The target was the transcriptional regulatory protein TetR from Actinomycetes.

Target sequence: MAVGGPGTDSSIPYAPPSPRPLRADARRNRDQILAAALETFAREGHSVSLDEIARRAGVGPGTVHRHFPTKEALFEAVVITRIQRLTEKARSLTAMPDPAAALFDFLFDVLDEGAVKKDLVDALIGAGVDVGEVTGAATRGLDEVLGVLLSRAQEAGIRQDVTVTELMAVMASTLIATRRSGHDPGLSRRVLRIFCDGLRAG

Starting nanobody sequence: QVQLQESGGGLVQAGGSLRLSCAASGSIYRIYAMGWYRQAPGKQREFVAISLAGLTDYAGSVKGRFTISRDNAKNTVYLQMNSLEPEDTAVYYCNVDNFWFEYWGQGTQVTVSA

The two are predicted to dock like this:
């Protein structure tokens, strides 16, 4: 509790709908739960229970269920957060002194992200969630930052005849090929590295 | 959600031709790939053709006989199937991929009689 007040507030039972002085604690608990879920799903997939996520987050099981009444609500928040973190990383890369390296680092991050979250997205689609609708704003933000990274790289010598659309088409191609060939993430990374070398050579 | 409407299937004699189409509608932000798969009775679904960023690829069994094309303004993909053989008999499914997720159509039956 960041806010102190005189009187009898300590005698009121703690319940999820507590109004003002618990907002910072509620946000901290939500962030702890989300961080634990992000780590767990990246390592172990989405089969881990909400109660186990609560344990890993260091919060009570009732707290998890108050913030995420269903696993689908948690999955949705995880997917959105992963896209937002990728976009935040891309924004920080726009300030780096080597624009070509910044672009290439980001393309590998995008490829890795596309490969990792498929199980969560498939679960959301299976539950009837319109994933395109719920992720659309985050995806547009990502596309905008990629445009900035590409433009900066081109000012620094990367070939001028490549568009954001073509970059994403290459990313989609490598990911689709991985899905069709079963399981060879090394192939996807090698294909992308060859493409990035081509962007330098002009 | 993206909704896929397939059409153009039917019964045809060996050596004949059909043209399949699949129109994508709904909450379409971006579509990178559109393609076709097929499933014969008792067999696994198999790749037929894909259109991605103006590039095309085909299963070896249909190369030279099938042609995929795409109208991006209509979000529609076509499969021109020539020199059809009884082995091409299957349910043909449209597939759409926007990098983050993929959608499948309901399928359209193609039957090639001897």
């Amino acid at each position: 509790m960041a806010v102190g007040g005189p009187g009898t507030d300590s005698s009121i039972p703690y319940a999820p709908p507590s109004p003002r002085p618990l907002r910072a604690d509620a946000r901290r608990n939500r962030d702890q739960i989300l961080a634990a879920a992000l780590e767990t799903f990246a390592r172990e997939g989405h089969s881990v229970s909400l109660d186990e996520i609560a344990r890993r987050a260091g919060v009570g099981p009732g707290t998890v269920h108050r913030h995420f009444p269903t696993k689908e609500a948690l999955f949705e928040a995880v997917v959105i957060t992963r896209i937002q973190r990728l976009t935040e990383k891309a924004r920080s890369l726009t300030a780096m002194p080597d624009p070509a390296a910044a672009l290439f680092d980001f393309l590998f991050d995008v490829l890795d992200e596309g490969a990792v979250k498929k199980d969560l997205v498939d679960a959301l689609i299976g539950a009837g969630v319109d994933v395109g609708e719920v992720t659309g704003a985050a995806t547009r933000g990502l596309d905008e930052v990629l445009g900035v990274l590409l433009s900066r790289a081109q000012e620094a010598g990367i070939r001028q005849d490549v568009t954001v659309t073509e970059l994403m088409a290459v990313m989609a191609s490598t990911l689709i090929a991985t899905r069709r060939s079963g399981h060879d993430p090394g192939l996807s990374r090698r294909v992308l590295r060859i493409f990035c070398d081509g962007l330098r050579a002009g | 959600q993206v909704q896929l409407q397939e059409s153009g299937g039917g019964l045809v004699q060996a050596g004949g031709s059909l043209r399949l189409s699949c129109a994508a509608s709904g909450s379409i932000y971006r579509i990178y790939a559109m393609g076709w798969y097929r499933q014969a009775p008792g067999k696994q679904r198999e790749f037929v053709a894909i259109s991605l960023a103006g590039l095309t690829d085909y299963a070896g069994s249909v190369k030279g006989r099938f042609t995929i094309s795409r109208d991006n303004a209509k979000n529609t993909v076509y499969l021109q199937m020539n020199s059809l053989e009884p082995e091409d008999t299957a349910v043909y499914y449209c597939n759409v991929d926007n990098f983050w997720f993929e959608y499948w159509g309901q399928g359209t039956q193609v039957t090639v009689s001897a």

All structures and binding outcomes here were computed by a model, and none was measured experimentally.

## Trial 1: S27D/I50K

S27D/I50K, in the binder's CDR1 and CDR2 loops, left predicted affinity about the same. Binder S27 had hydrogen-bonded to target D130, whereas aspartate only grazed nearby target residues, perhaps because the two acids repelled each other. The new lysine lay against target I176, as isoleucine had. The starting design remained the current lead.

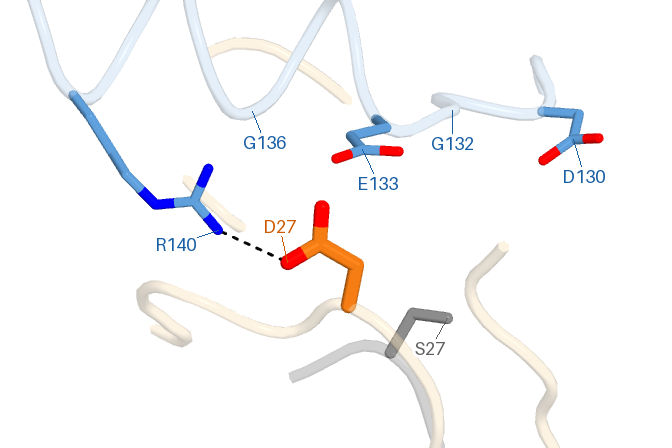
S27D, with the old side chain in gray, the new one in orange, and target residues including D130, E133 and R140 in blue. Dashes in these pictures mark polar contacts in a single prediction; only those that persist from model to model count as bonds in the text.

## Trial 2: Y32A/F99W

Y32A/F99W was predicted to weaken binding greatly. In the binder's CDR1, Y32 had rested on target M168, A169 and A172, while F99 in CDR3 occupied a hydrophobic patch that included target V110, M171 and L175. Alanine removed an aromatic ring and tryptophan enlarged one, so lost packing or crowding could have been responsible. The model could not place this variant reliably.

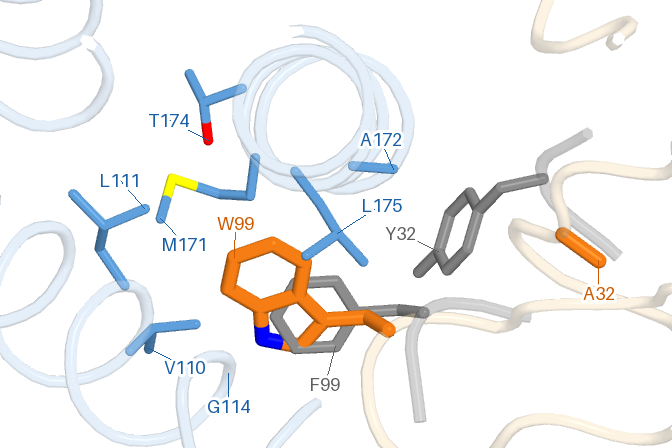
Y32A/F99W beside target V110, M171, A172 and L175.

## Trial 3: Y29F/W100F

With Y29F/W100F, the nanobody was far less likely to bind, by the model. Its CDR1 residue Y29 had hydrogen-bonded to target D143, and its CDR3 residue W100 had lain against target E113, K117 and L142. Phenylalanine lacks both tyrosine's hydroxyl and tryptophan's breadth. Either loss might have mattered, but there was no dependable structure to inspect.

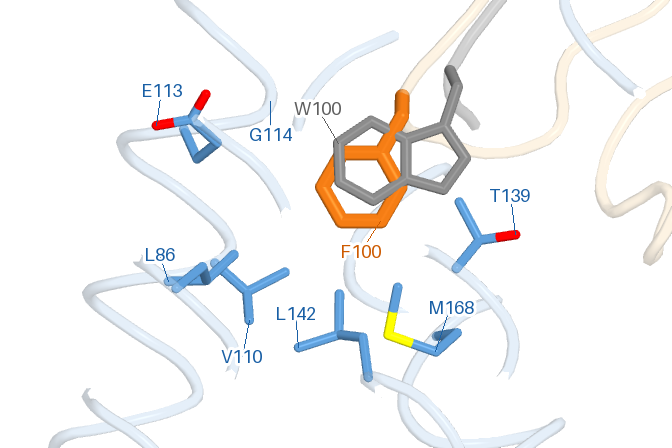
W100F among target L86, E113, T139 and L142.

## Trial 4: R30D/F101L

R30D/F101L gave much lower predicted affinity. Binder R30, in CDR1, had formed a salt bridge with target D143, so reversing its charge plausibly turned attraction into repulsion. In CDR3, leucine replaced the ring that had covered target V121, V131 and G132. The binding arrangement became uncertain, and the swaps' effects could not be separated.

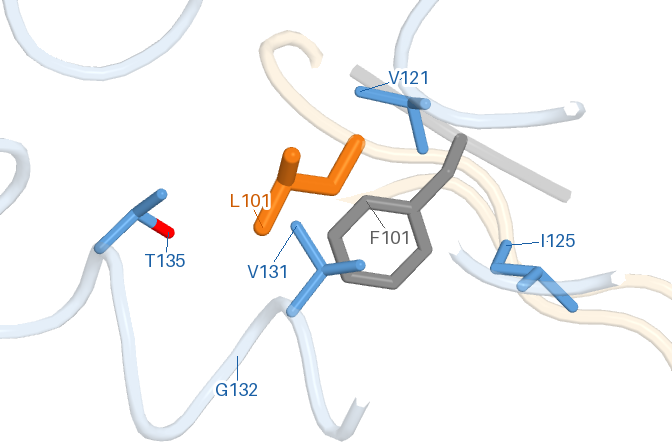
F101L near target V121, V131 and G132.

## Trial 5: Y32W/D97G

The swaps Y32W/D97G were predicted to weaken binding severely. In the binder's CDR3, D97 had touched target I176 and paired with target R179. Glycine offers no side chain for either contact and makes a loop more flexible. Tryptophan may also have been too bulky beside target A169 and A172, though no trustworthy complex emerged to show this.

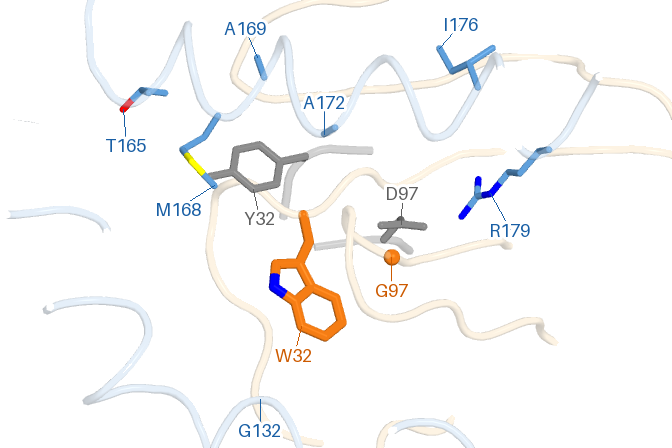
Y32W/D97G with target M168, A169, I176 and R179.

## Trial 6: Y29S/W100F

Y29S/W100F made the design far less likely to bind, by the model, which found no convincing placement for it. Serine was probably too short to replace the binder's Y29 ring against target T139 and R140. Sharing W100F with trial 3 cast suspicion on that swap, although both variants had also changed position 29.

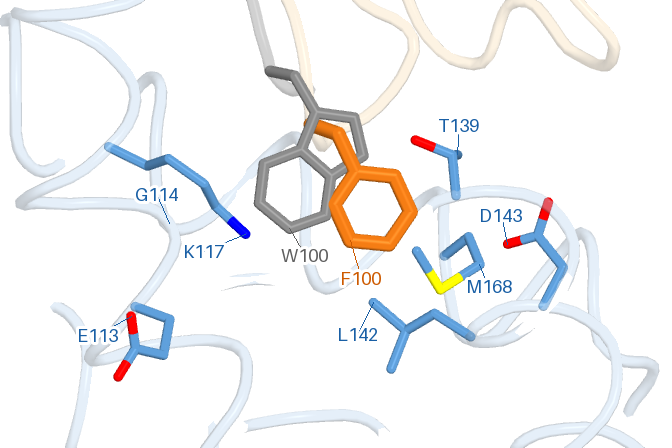
W100F alongside target E113, K117 and L142.

## Trial 7: Y29D/F101Y

After Y29D/F101Y, predicted affinity was essentially unchanged. Binder D29 made no lasting contact, giving up tyrosine's packing and its hydrogen bond to target D143. Binder Y101 kept the contacts with target V121, V131 and G132. Either the contacts of Y29 were dispensable or F101Y offset their loss. Neither swap was kept.

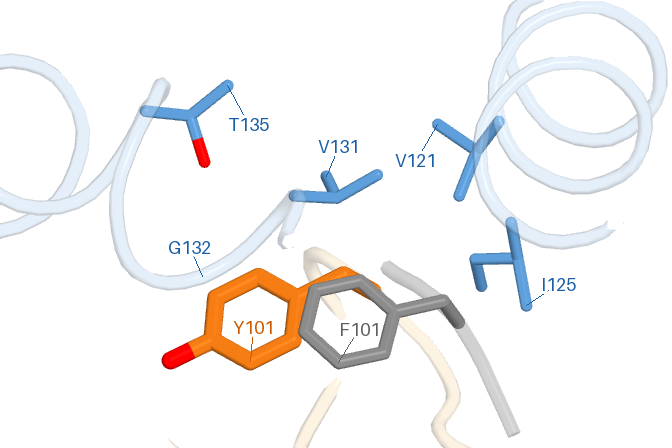
F101Y next to target V121, V131 and G132.

## Trial 8: Y32H/D97W

For Y32H/D97W, predicted affinity was far lower, and the model settled on no reliable complex. Histidine offered a smaller, more polar ring to the surface around target M168, and tryptophan could not replace the binder's salt bridge to target R179. As in trial 5, either position could have accounted for the loss.

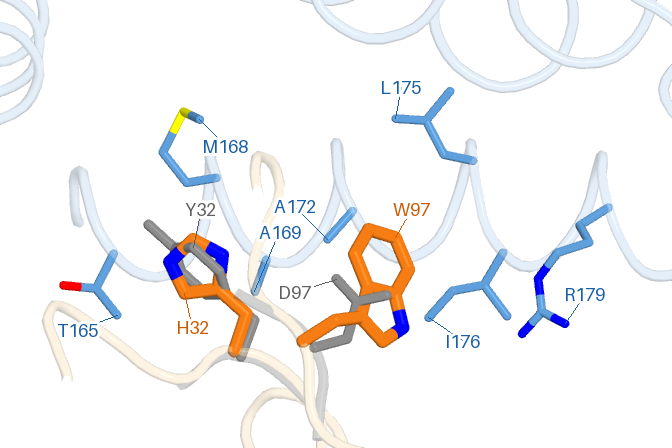
Y32H/D97W near target M168, A172, I176 and R179.

## Trial 9: I50L/D57E

I50L/D57E, both in CDR2, was predicted to strengthen binding. Binder L50 only brushed target I176 and R180, whereas isoleucine had sat against I176. Binder E57 preserved the salt bridge to target R180, and binder L52 gained contact with target A169. Glutamate's extra reach may have let the loop settle more comfortably, but neither swap was tested alone. This design became the current lead.

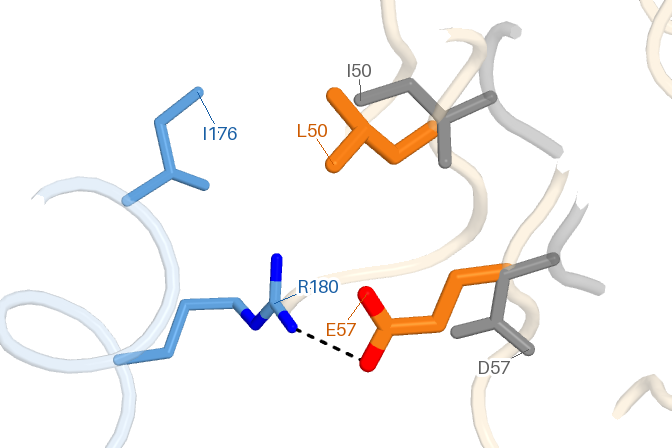
I50L/D57E beside target I176 and R180.

## Trial 10: F99W/F101I

The CDR3 swaps F99W/F101I lowered predicted affinity relative to the current lead. Binder W99 retained most of phenylalanine's hydrophobic neighbours but lost target G114. Binder I101 still met target V121 and V131, but not T135, which the lead's F101 reached. Both positions stayed hydrophobic, which suggested that shape mattered too.

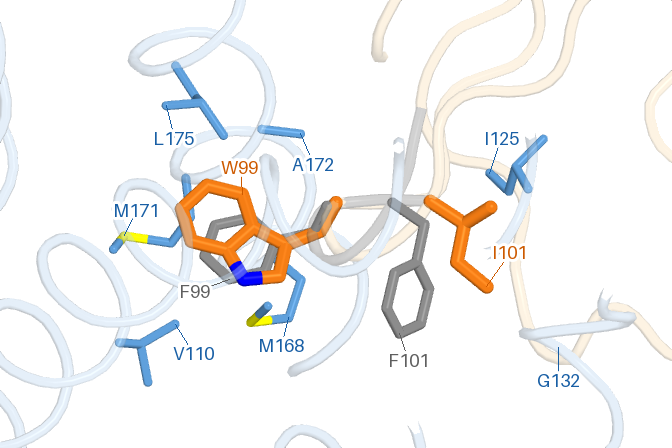
F99W/F101I among target V110, G132, M171 and L175.

## Trial 11: L52V/L55S

With L52V/L55S in CDR2, predicted affinity was much higher. Binder L52 had contacted target A169, A172 and S173, and valine kept only S173. Binder position 55 had no persistent contact before or after. The contacts did not explain so large a gain. Valine may have eased crowding against the target helix, or serine may have suited an exposed position. Both swaps joined I50L/D57E in the current lead.

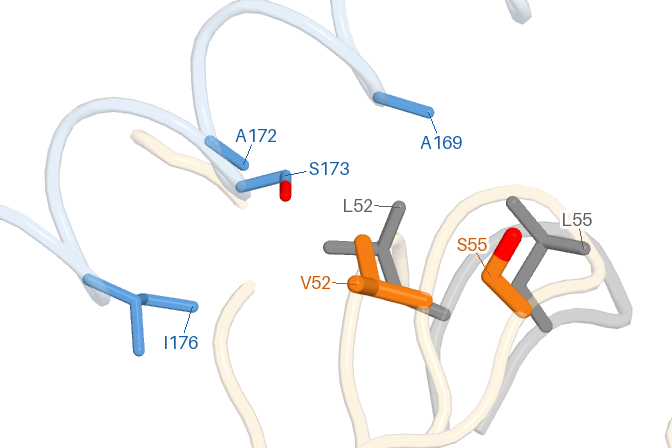
L52V/L55S with target A169, A172 and S173.

## Trial 12: R30W/D97M

R30W/D97M left the nanobody much less likely to bind, by the model, with no dependable bound structure. Binder R30 had paired with target D143 and hydrogen-bonded to target T165, while binder D97 had paired with target R179. Neutral, hydrophobic replacements could form neither salt bridge, a plausible reason for the drop.

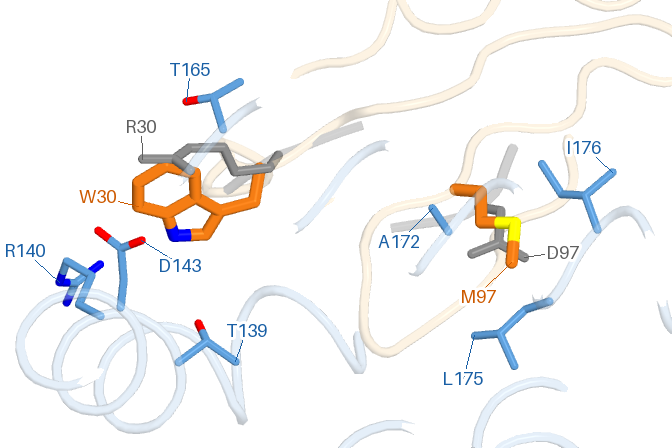
R30W/D97M near target D143, T165 and I176.

## Trial 13: Y29S/V52I

Y29S/V52I was predicted to weaken binding sharply. Binder S29 lost tyrosine's hold on target T139, R140 and D143. Binder I52 reached target A172 as well as S173, but added contact need not mean a better fit, and it may have reflected crowding. Binder E102 also came close to target D122, a potentially repulsive pairing of acids.

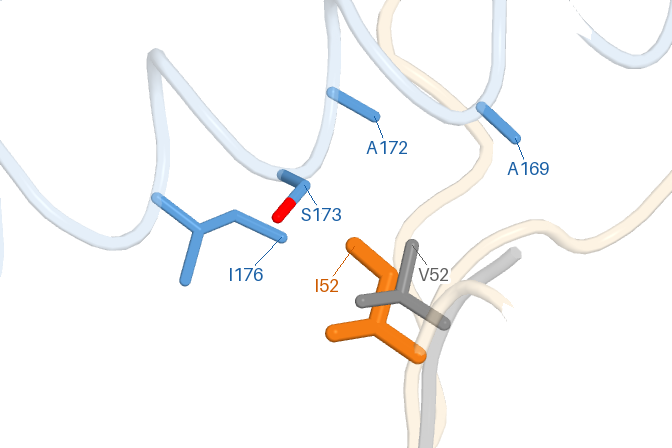
V52I beside target A169, A172 and S173.

## Trial 14: V52L/W100F

V52L/W100F resulted in far lower predicted affinity. The restored leucine touched target S173, as valine had. In the current lead, binder W100 lay among target I83, L86, T139, L142 and M168. Phenylalanine kept L86 and L142 and met target E113, but lost the rest. A smaller ring probably filled this site poorly, consistent with trials 3 and 6, although undoing L52V may also have contributed.

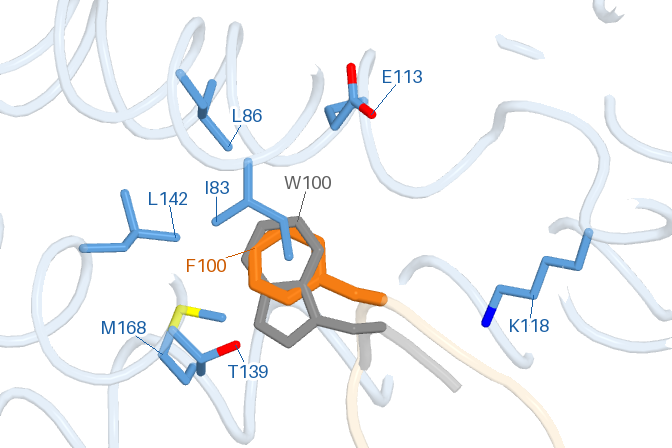
W100F among target I83, L86, L142 and M168.

## Trial 15: Y29W/F101Y

Y29W/F101Y made the design more likely to bind, by the model. Binder W29 leaned on target R140 and D143, without tyrosine's hydrogen bond or its contact with target T139. Binder Y101 stayed on target V121 and V131 and exchanged T135 for G132. Binder E102 gained contact with target K118 but also approached the like-charged D122.

The hydrogen bond from position 29 thus seemed dispensable, at least alongside Y101, and a broad ring may have served well instead. Both swaps were carried into the current lead.

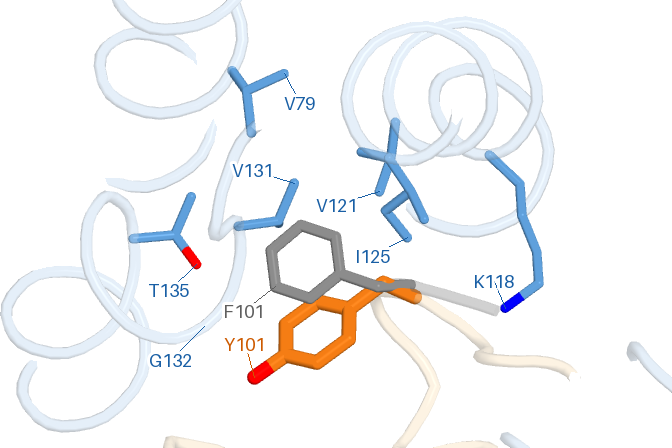
F101Y with target K118, V121, V131 and G132.

## Trial 16: D97G/F99Y

D97G/F99Y was predicted to weaken binding greatly, and the nanobody could not be positioned with any certainty. Glycine again removed the acid that paired with target R179. Tyrosine added a hydroxyl to a ring surrounded by target V110, M171 and L175, where burying a polar group would probably be costly.

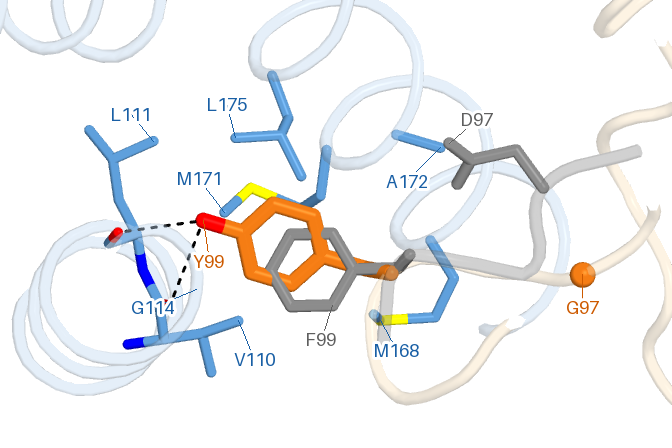
D97G/F99Y near target V110, M168, M171 and L175.

## Trial 17: D97E/Y103N

With D97E/Y103N in CDR3, predicted affinity was much lower. Binder E97 kept both the contact with target I176 and the salt bridge to target R179. Binder N103 lost tyrosine's packing against target I125, and binder E102 lost contact with target K118. Removing the ring was the more visible explanation, but the longer acid might also have strained the loop.

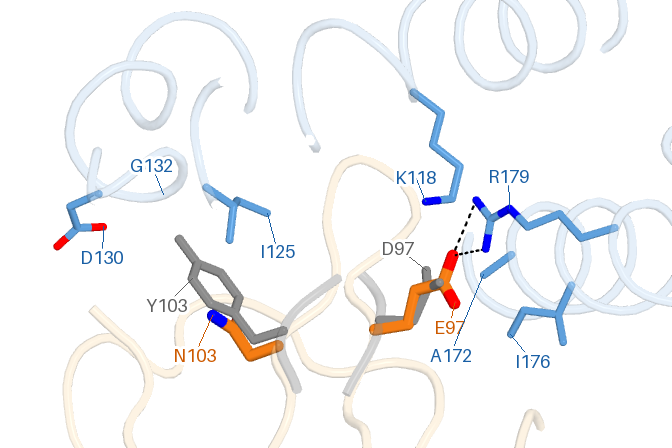
D97E/Y103N alongside target K118, I125, I176 and R179.

## The best design

The best design came from trial 15 and carried Y29W/I50L/L52V/L55S/D57E/F101Y. Its predicted affinity was far higher than the starting design's, and the model was confident in its interface.

Final sequence: QVQLQESGGGLVQAGGSLRLSCAASGSIWRIYAMGWYRQAPGKQREFVALSVAGSTEYAGSVKGRFTISRDNAKNTVYLQMNSLEPEDTAVYYCNVDNFWYEYWGQGTQVTVSA

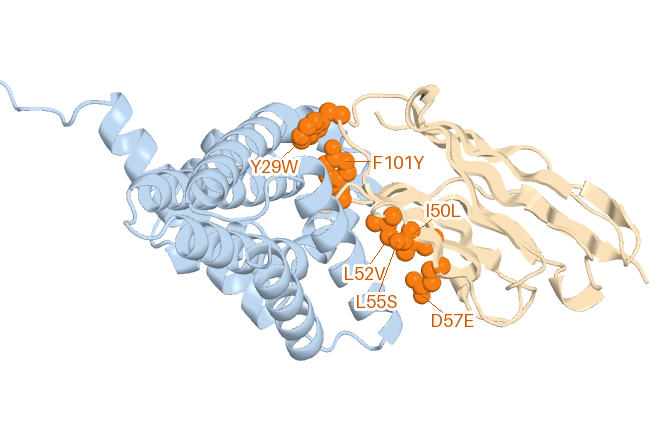
The whole final complex, with the target in pale blue, the binder in pale orange and side chains that differ from the start as orange spheres.

## What this target wanted

The predictions favored an aromatic CDR3. Binder F99 occupied the hydrophobic patch around target V110, M171 and L175, and binder W100 reached target L86 and L142. Binder Y101 covered target V121 and V131, while binder Y103 met target I125. In CDR1, the favored rings were W29, against target R140 and D143, and Y32, against target M168 and A169.

Around these rings, the predictions favored complementary charges: binder R30 with target D143, binder D97 with target R179, and binder E57 with target R180. In CDR2, they favored modest hydrophobic side chains, L50 by target I176 and V52 by target A169 and S173, together with a small polar residue at binder position 55.

Because swaps always came in pairs, these individual preferences remained inferences. On the binder, the predictions argued against removing the charges at 30 and 97, shrinking W100 or Y103, replacing Y32 or F99, putting serine at 29, or enlarging V52.